Fitting an antibody to a charged face of a thioesterase-like protein

How does an antibody grip a surface crowded with charge? The target here, a fluoroacetyl-CoA-specific thioesterase-like domain-containing protein from Ruminococcus, presents a helix that mixes lysines with aromatic residues, beside strands and an acidic loop. Water already suits those charged groups, so a binder has to compensate for any water it displaces.

Target sequence: MKDITIGLTGTSELTVSENELAKNVGSGSLEVFATPVMIMLMEKAACSCITEYLEGDETTVGTEMNVKHTSATPKNMKVCAEAELLEVNGRELIFSVKAYDEAGDIGSGIHKRFLVYGDKFIQKTYSKI

Starting antibody Fv: VH: QVQLVQSGAEVKKPGASVKVSCKASGYTFTDYDINWVRQAPRQGLEWMGMINPDDGTTRYAQKFKDRVTMTRDTSTSTVYMELSSLRSEDTAVYYCAREGLNENGEIVVYWGQGTLVTVSS VL: DIVMTQTPLSLSVTPGQPASISCRSSESLLGPLGPTTLYWYLHKPGQPPQLLIYLVNKRASGVPDRFSGSGSGTDFTLKISRVEAEDVGVYYCMQDEDYPITFGGGTKVEIK

Structure prediction before any mutation:
């Protein structure tokens, strides 16, 4: 991995469609923006912080997501997630993540990722079969 | 059955280059990385680097990065390791190796037979 | 680079007796989401290295059950419950958790 600097930021966004509603994702029964989709968006934002620093077959895997979803979002509203790299501890990367819709904040927390080598990681995972 | 067959022994003078081949058979050549490991007399095993035969990307150990080049030829299912500016301490047996999974999901490693490179004046 | 340190450097073992080899890494090999990529090899003169143990404690195909591996973090052990004549050679631990891949210095096992 190239030399990486604390404070790197990344973003990701979507507009809430039928596919992102809790009812249709299966995580809840209501037609509101699904918590797991907010989490996926936060994870994408975190990955975007460091993508240009990855070399060869390097990638990261999520190891922890500790967040609160604090406001509901209706269909057709835009949602944005932002991430900032807070710490680098060897191959462990720690991010702040937050999300907001057009009306304000909807979630925040801490996300941890770990640098791995893609082919080796897949092989190790599939050795469980 | 998976096989890795290496080129024959070589004798070189200091300052020359050597290019060792490793021909793969019995599997899809582009699906697995090839690693190079050497052992000098009275020394342990030493990883030199690896190549992804699909796209030709490489990783080299820092010790060798300025002198080693790994390449592949997908039409012959062959990888090559070239070591330049040879020194007497480069006298070693050089191995290619391929790690993967068998049908039972167990890790297996296939090794070439080894290629002795002797560097002497 | 992760330095792998093996002890002892050599063992002379009466046939049928147990042997134990230690391997210590300079950094923790605890990785996320699965087993540590630590391997044990046996290298006999004139032959390529033979994989004995992968992922700390799993025996490679065809390896007798007298071989076992254990450990976590920085400390790893290979045990041979009853050493046989065919077990003579140099044993290496290897980590493949981070690049560069690194081997221990080796432990020579002989029959006395």
């Amino acid at each position: 991995m190239k030399d990486i600097t604390i404070g790197l930021t990344g973003t990701s966004e979507l507009t809430v469609s039928e596919n992102e509603l809790a009812k249709n994702v299966g995580s809840g029964s209501l037609e509101v923006f699904a918590t797991p989709v907010m989490i996926m968006l936060m994870e994408k934002a975190a990955c975007s912080c460091i993508t240009e620093y990855l070399e060869g077959d390097e990638t990261t895997v999520g190891t922890e997501m500790n967040v609160k979803h604090t406001s509901a979002t209706p269909k057709n509203m835009k949602v944005c997630a932002e991430a900032e790299l807070l710490e680098v501890n060897g191959r462990e990367l720690i991010f702040s993540v937050k999300a907001y819709d057009e009306a304000g904040d909807i979630g925040s927390g801490i996300h941890k990722r770990f640098l791995v080598y893609g082919d080796k990681f897949i092989q190790k995972t599939y050795s469980k079969i | 059955q998976v096989q890795l067959v290496q080129s024959g022994a070589e004798v070189k003078k200091p300052g020359a280059s050597v290019k060792v081949s490793c021909k793969a058979s019995g599997y899809t050549f582009t699906d697995y990385d090839i690693n190079w490991v050497r052992q000098a007399p009275r020394q342990g095993l030493e990883w030199m680097g690896m190549i992804n035969p699909d796209d030709g990307t490489t990783r080299y150990a820092q010790k060798f990065k300025d002198r080693v080049t790994m390449t592949r030829d997908t039409s012959t299912s062959t990888v090559y390791m070239e070591l330049s500016s040879l020194r007497s301490e480069d006298t070693a047996v050089y191995y290619c190796a391929r790690e993967g999974l068998n049908e039972n999901g167990e890790i297996v490693v296939y090794w070439g037979q080894g290629t002795l490179v002797t560097v002497s004046s | 680079d992760i330095v792998m340190t093996q002890t002892p450097l050599s063992l002379s073992v009466t046939p049928g007796q147990p042997a134990s080899i230690s391997c210590r890494s300079s950094e923790s090999l605890l990785g996320p989401l699965g087993p540590t990529t630590l391997y044990w090899y046996l290298h006999k003169p004139g032959q390529p290295p033979q994989l004995l143990i992968y992922l700390v404690n799993k025996r490679a195909s065809g390896v007798p059950d007298r071989f076992s591996g254990s450990g976590s973090g920085t400390d790893f052990t290979l045990k041979i419950s009853r050493v046989e004549a065919e077990d003579v050679g140099v044993y290496y631990c290897m980590q493949d958790e981070d690049y560069p891949i690194t081997f221990g210095g080796g432990t020579k096992v002989e029959i006395k």

All structures and outcomes here are computed predictions, untested by experiment. Antibody residues carry H: for the heavy chain or L: for the light chain, and target residues have no prefix. Numbering runs sequentially along each chain, without an antibody scheme. Each step is compared with the working design, the best variant so far.

Step 1. H:I107T in CDR-H3 is paired with L:Y99P in CDR-L3. H:Ile107 only grazes Gln123 and Ser127, while L:Tyr99 lies against Tyr117 and Lys120 and hydrogen-bonds to the lysine. The pair ranks lower and is dropped. The variant cannot be placed reliably on the target, so its contacts are unknown. Losing the ring is a plausible cause, though neither mutation is tested alone.

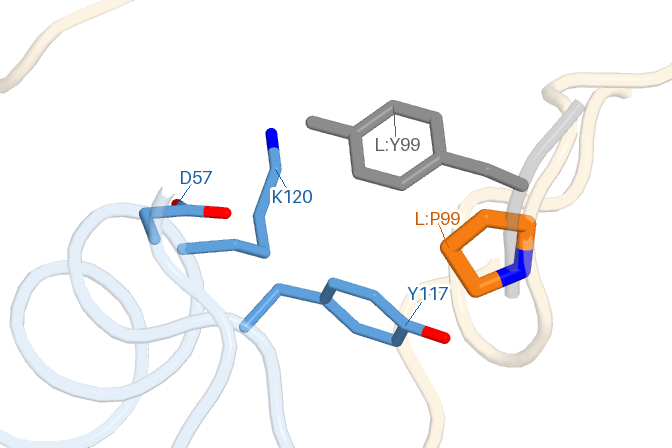
L:Y99P near Asp57, Tyr117 and Lys120, with the old side chain gray, the new one orange and target residues blue. Here and below, any dashes link polar atoms that lie close in one sampled model; some don't hold up in repeat predictions, and the text doesn't count them.

Step 2. H:E99L replaces a CDR-H3 glutamate that touches and hydrogen-bonds to Gln123, and L:T37S trims a CDR-L1 threonine that brushes Lys124. The ranking hardly moves, and neither is kept. H:Leu99 scarcely reaches Gln123, L:Ser37 hydrogen-bonds to Lys124, and L:Pro35 loses its packing on that lysine. The gains and losses may cancel.

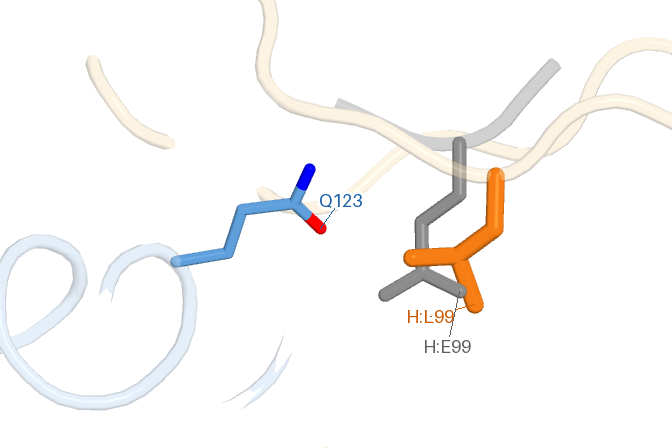
H:E99L beside Gln123.

Step 3. L:D98S changes a CDR-L3 aspartate that rests against Arg91 and hydrogen-bonds to Tyr117. The modelled interface deteriorates, so aspartate stays. Serine makes only faint contact with either partner, and H:Arg59 loses its salt bridge to Glu58. The carboxylate's reach and negative charge probably suit this spot beside an arginine.

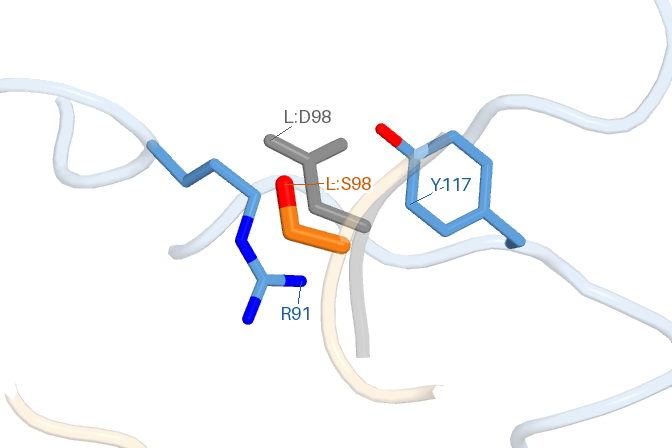
L:D98S with Arg91 and Tyr117.

Step 4. In CDR-L1, L:P35I replaces a proline that touches Lys124 and hydrogen-bonds to it through the backbone. This is a predicted gain, and it becomes the working design. Isoleucine contacts both Phe121 and Lys124, suggesting that its branched hydrocarbon covers the ring and the lysine's stem better. Nearby, Lys124 gains packing from L:Thr37 and a backbone hydrogen bond from L:Asp96, but loses its salt bridge with L:Glu97.

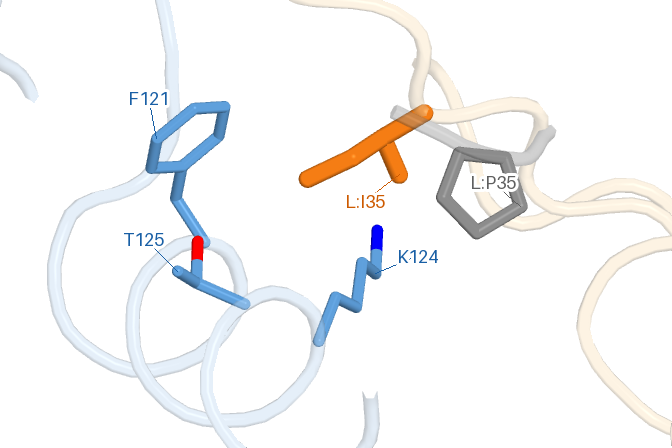
L:P35I among Phe121, Lys124 and Thr125.

Step 5. L:Y99Q puts an amide in place of the ring that meets Tyr117 and Lys120. By the score it is inferior, and tyrosine is retained. Glutamine still touches Tyr117 but neither packs against Lys120 nor hydrogen-bonds to it. A flexible polar chain likely fills this space less well.

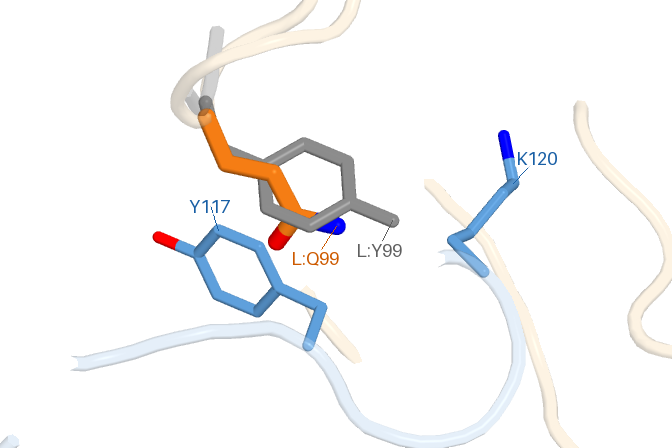
L:Y99Q next to Tyr117 and Lys120.

Step 6. Two leucines change through H:L101I and L:L55Y. In the working design, H:Leu101 of CDR-H3 spans Gln123, Tyr126 and Ser127 on the helix, and L:Leu55 of CDR-L2 touches Lys124. A predicted loss follows, so both leucines remain. H:Ile101 holds only Gln123, while L:Tyr55 reaches Lys124 and Ser127. Elsewhere, L:Leu33 lets go of Val61 and Thr63. Isoleucine's earlier branching or tyrosine's bulk could be responsible.

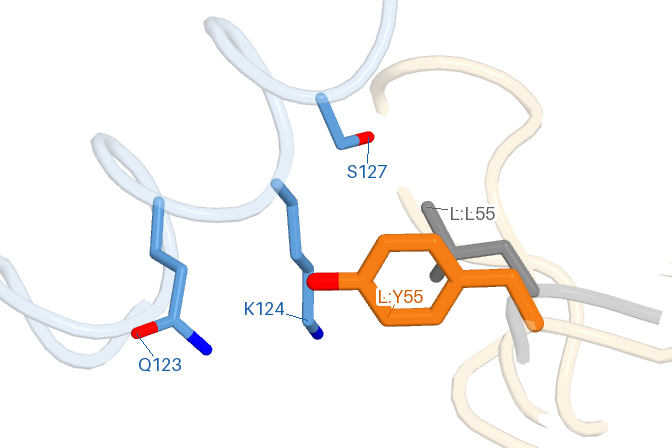
L:L55Y alongside Gln123, Lys124 and Ser127.

Step 7. L:L55I alone reshapes the leucine resting on Lys124. The result is roughly a tie, leaving the working design as it is. Isoleucine keeps the lysine contact, so either aliphatic shape seems acceptable. L:Ile35 loses its packing against Phe121 without evident cost, a caution against crediting that contact alone for step 4.

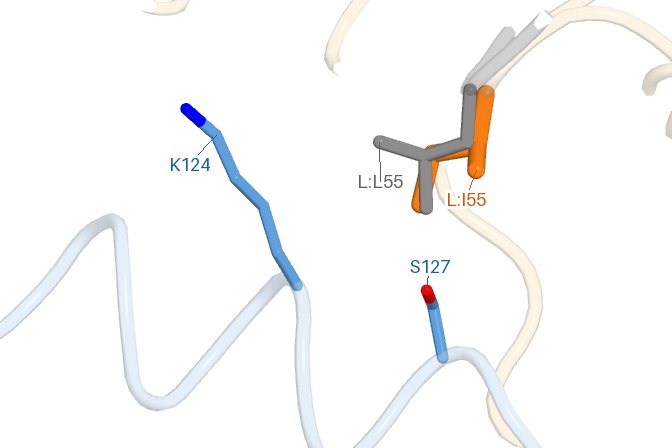
L:L55I with Lys124 and Ser127.

Step 8. L:Y99W enlarges the aromatic residue that lies on Tyr117 and Lys120 and hydrogen-bonds to the latter. It ranks lower and is set aside. Tryptophan touches both partners without that bond, and the salt bridge from H:Arg59 to Glu58 disappears. The larger ring may disturb its neighbours, since H:Arg59 also sits by Tyr117.

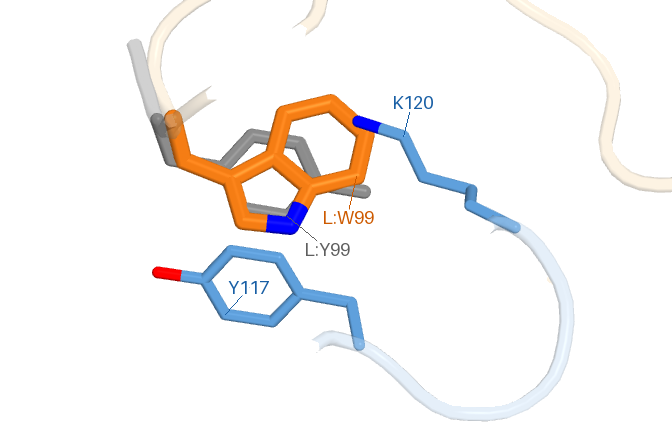
L:Y99W beside Tyr117 and Lys120.

Step 9. H:T57Y in CDR-H2 comes with H:G105N in CDR-H3. The threonine has no lasting target contact, and the glycine just skims Tyr126 and Ser127. The modelled interface improves, and both are carried forward. H:Tyr57 now rests on Gly56 in the acidic loop, while H:Asn105 meets Ile129 just past the helix. Larger side chains apparently extend the footprint, though their separate contributions are unknown.

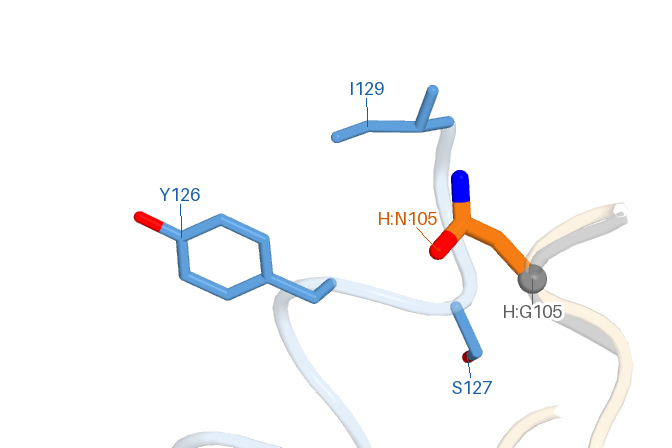
H:G105N near Tyr126, Ser127 and Ile129.

Step 10. H:N105G and L:I35P restore two starting residues, replacing the asparagine on Ile129 and the isoleucine on Phe121 and Lys124. The variant is inferior by the score and is discarded. Glycine gives up Ile129, proline packs only against Lys124, and L:Asp96 loses its backbone hydrogen bond to that lysine. Reduced coverage of this region is the likely cost, consistent with steps 4 and 9.

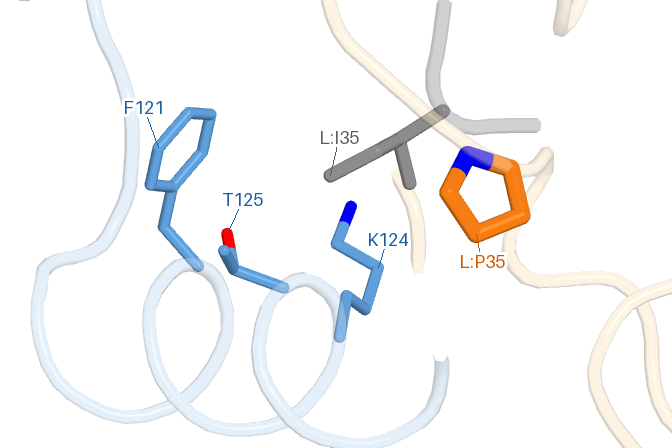
L:I35P with Phe121, Lys124 and Thr125.

Step 11. L:L33F is combined with L:V56A. L:Leu33 in CDR-L1 bridges Val61 and Thr63 on a strand and Phe121 on the helix, whereas L:Val56 makes no consistent contact. The pair ranks about level and is not adopted. Phenylalanine keeps Val61 and Phe121, and alanine stays out of contact. This largely nonpolar patch appears to accept either leucine or a ring.

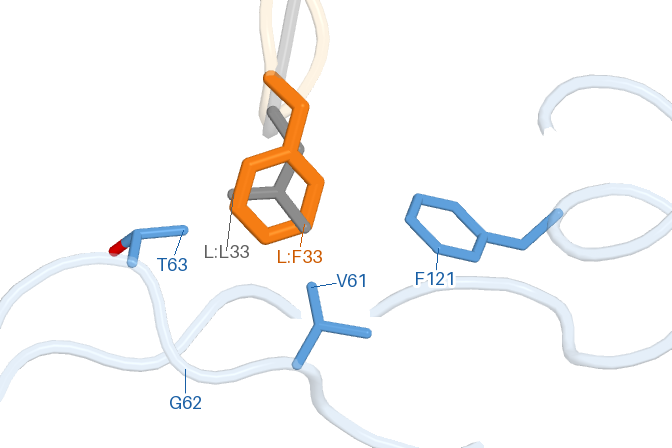
L:L33F among Val61, Gly62, Thr63 and Phe121.

Step 12. H:L101K and L:D98G alter both CDR3 loops. The leucine covers Gln123, Tyr126 and Ser127, and the aspartate now forms a salt bridge with Arg91 as well as its hydrogen bond to Tyr117. The predicted loss is large, and both are rejected. No trustworthy model of the complex emerges. Adding a positive charge near a lysine-rich helix while removing an acid could be doubly unfavourable, but no contacts are available to confirm this.

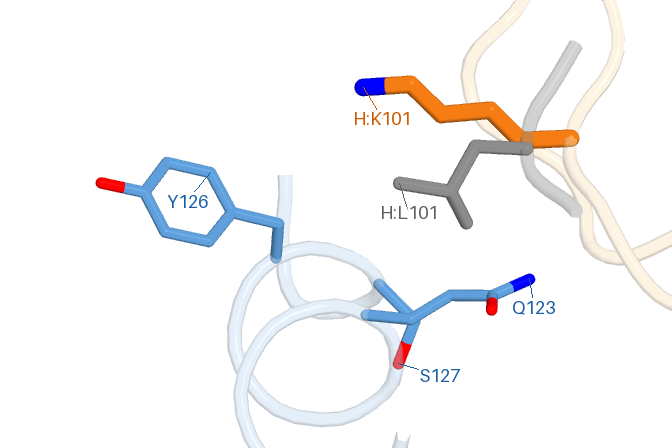
H:L101K near Gln123, Tyr126 and Ser127.

Step 13. H:N105H changes the residue on Ile129, and L:T37S shortens a threonine that now both touches and hydrogen-bonds to Lys124. Together they rank higher and enter the working design. Histidine keeps Ile129, and serine keeps the hydrogen bond. Salt bridges appear from H:Glu99 to Lys120 and from L:Asp96 to Lys124, while L:Tyr99 loses its hydrogen bond to Lys120. Better charge pairing may explain the gain, which cannot be assigned to either mutation. L:T37S was also part of the neutral pair in step 2.

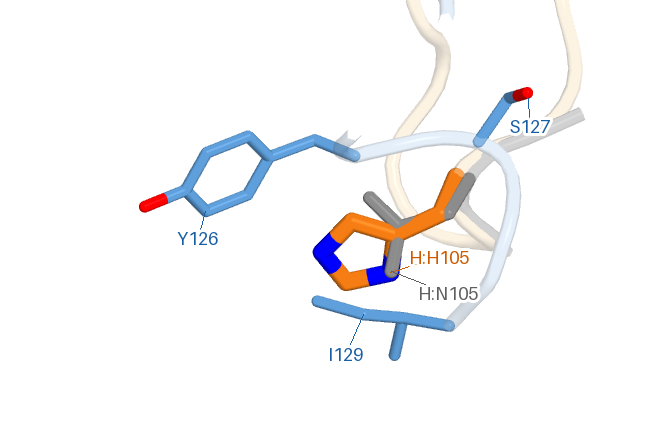
H:N105H with Tyr126, Ser127 and Ile129.

Step 14. L:Y99F removes the hydroxyl from the ring lying against Tyr117 and Lys120. The modelled interface is essentially unchanged, and tyrosine stays. Phenylalanine preserves both contacts, suggesting that ring size and shape matter more here than the hydroxyl.

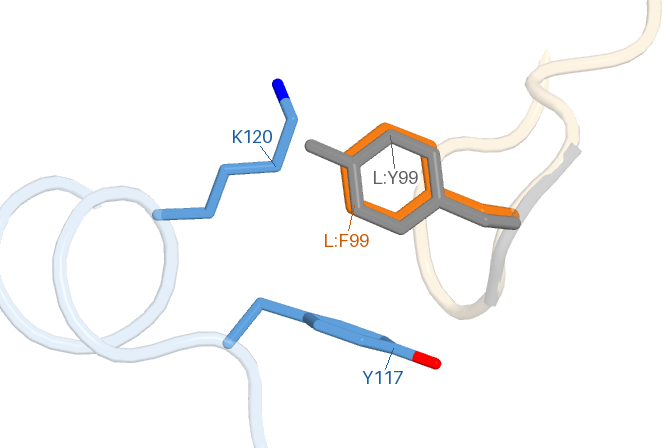
L:Y99F next to Tyr117 and Lys120.

The best design overall comes from step 13 and ranks far higher than the start. It carries H:T57Y, H:G105H, L:P35I and L:T37S, and its interface is predicted with confidence.

Final sequence: VH: QVQLVQSGAEVKKPGASVKVSCKASGYTFTDYDINWVRQAPRQGLEWMGMINPDDGYTRYAQKFKDRVTMTRDTSTSTVYMELSSLRSEDTAVYYCAREGLNENHEIVVYWGQGTLVTVSS VL: DIVMTQTPLSLSVTPGQPASISCRSSESLLGPLGITSLYWYLHKPGQPPQLLIYLVNKRASGVPDRFSGSGSGTDFTLKISRVEAEDVGVYYCMQDEDYPITFGGGTKVEIK

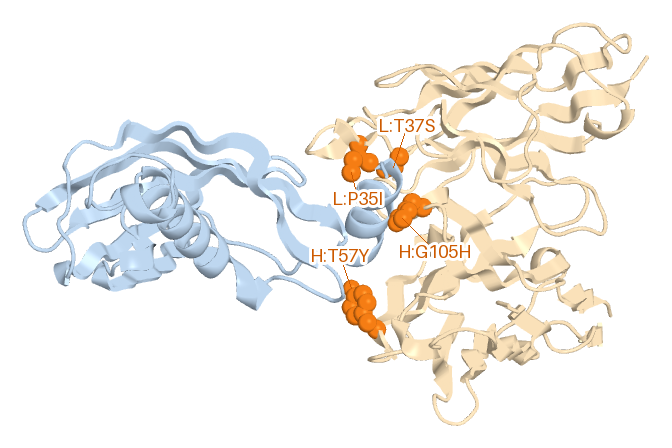
The final complex, with the target pale blue, the binder pale orange and side chains that differ from the start as orange spheres.

The predictions favour a binder that pairs the target's charges and packs around them. H:Glu99 and L:Asp96 engage Lys120, and L:Asp96 and the small polar L:Ser37 hold Lys124. L:Glu97 and L:Asp98 meet Arg91, while H:Arg59 answers Asp57 and Glu58. H:Asp33 remains close to the like charges of Asp57 and Asp119, and no step tests it.

For packing, they favour a six-membered aromatic ring at L:99, isoleucine over proline at L:35, leucine at H:101, and hydrophobic side chains at L:33 and L:55, where there is some latitude. Tyrosine at H:57 and histidine at H:105 extend contact to the loops, though each arrived with another mutation.

The predictions argue against giving up the acid at L:98 or placing glutamine or tryptophan at L:99. Proline at L:99, threonine at H:107, tyrosine at L:55, and isoleucine or lysine at H:101 also deserve caution, although the evidence against them comes only from paired mutations.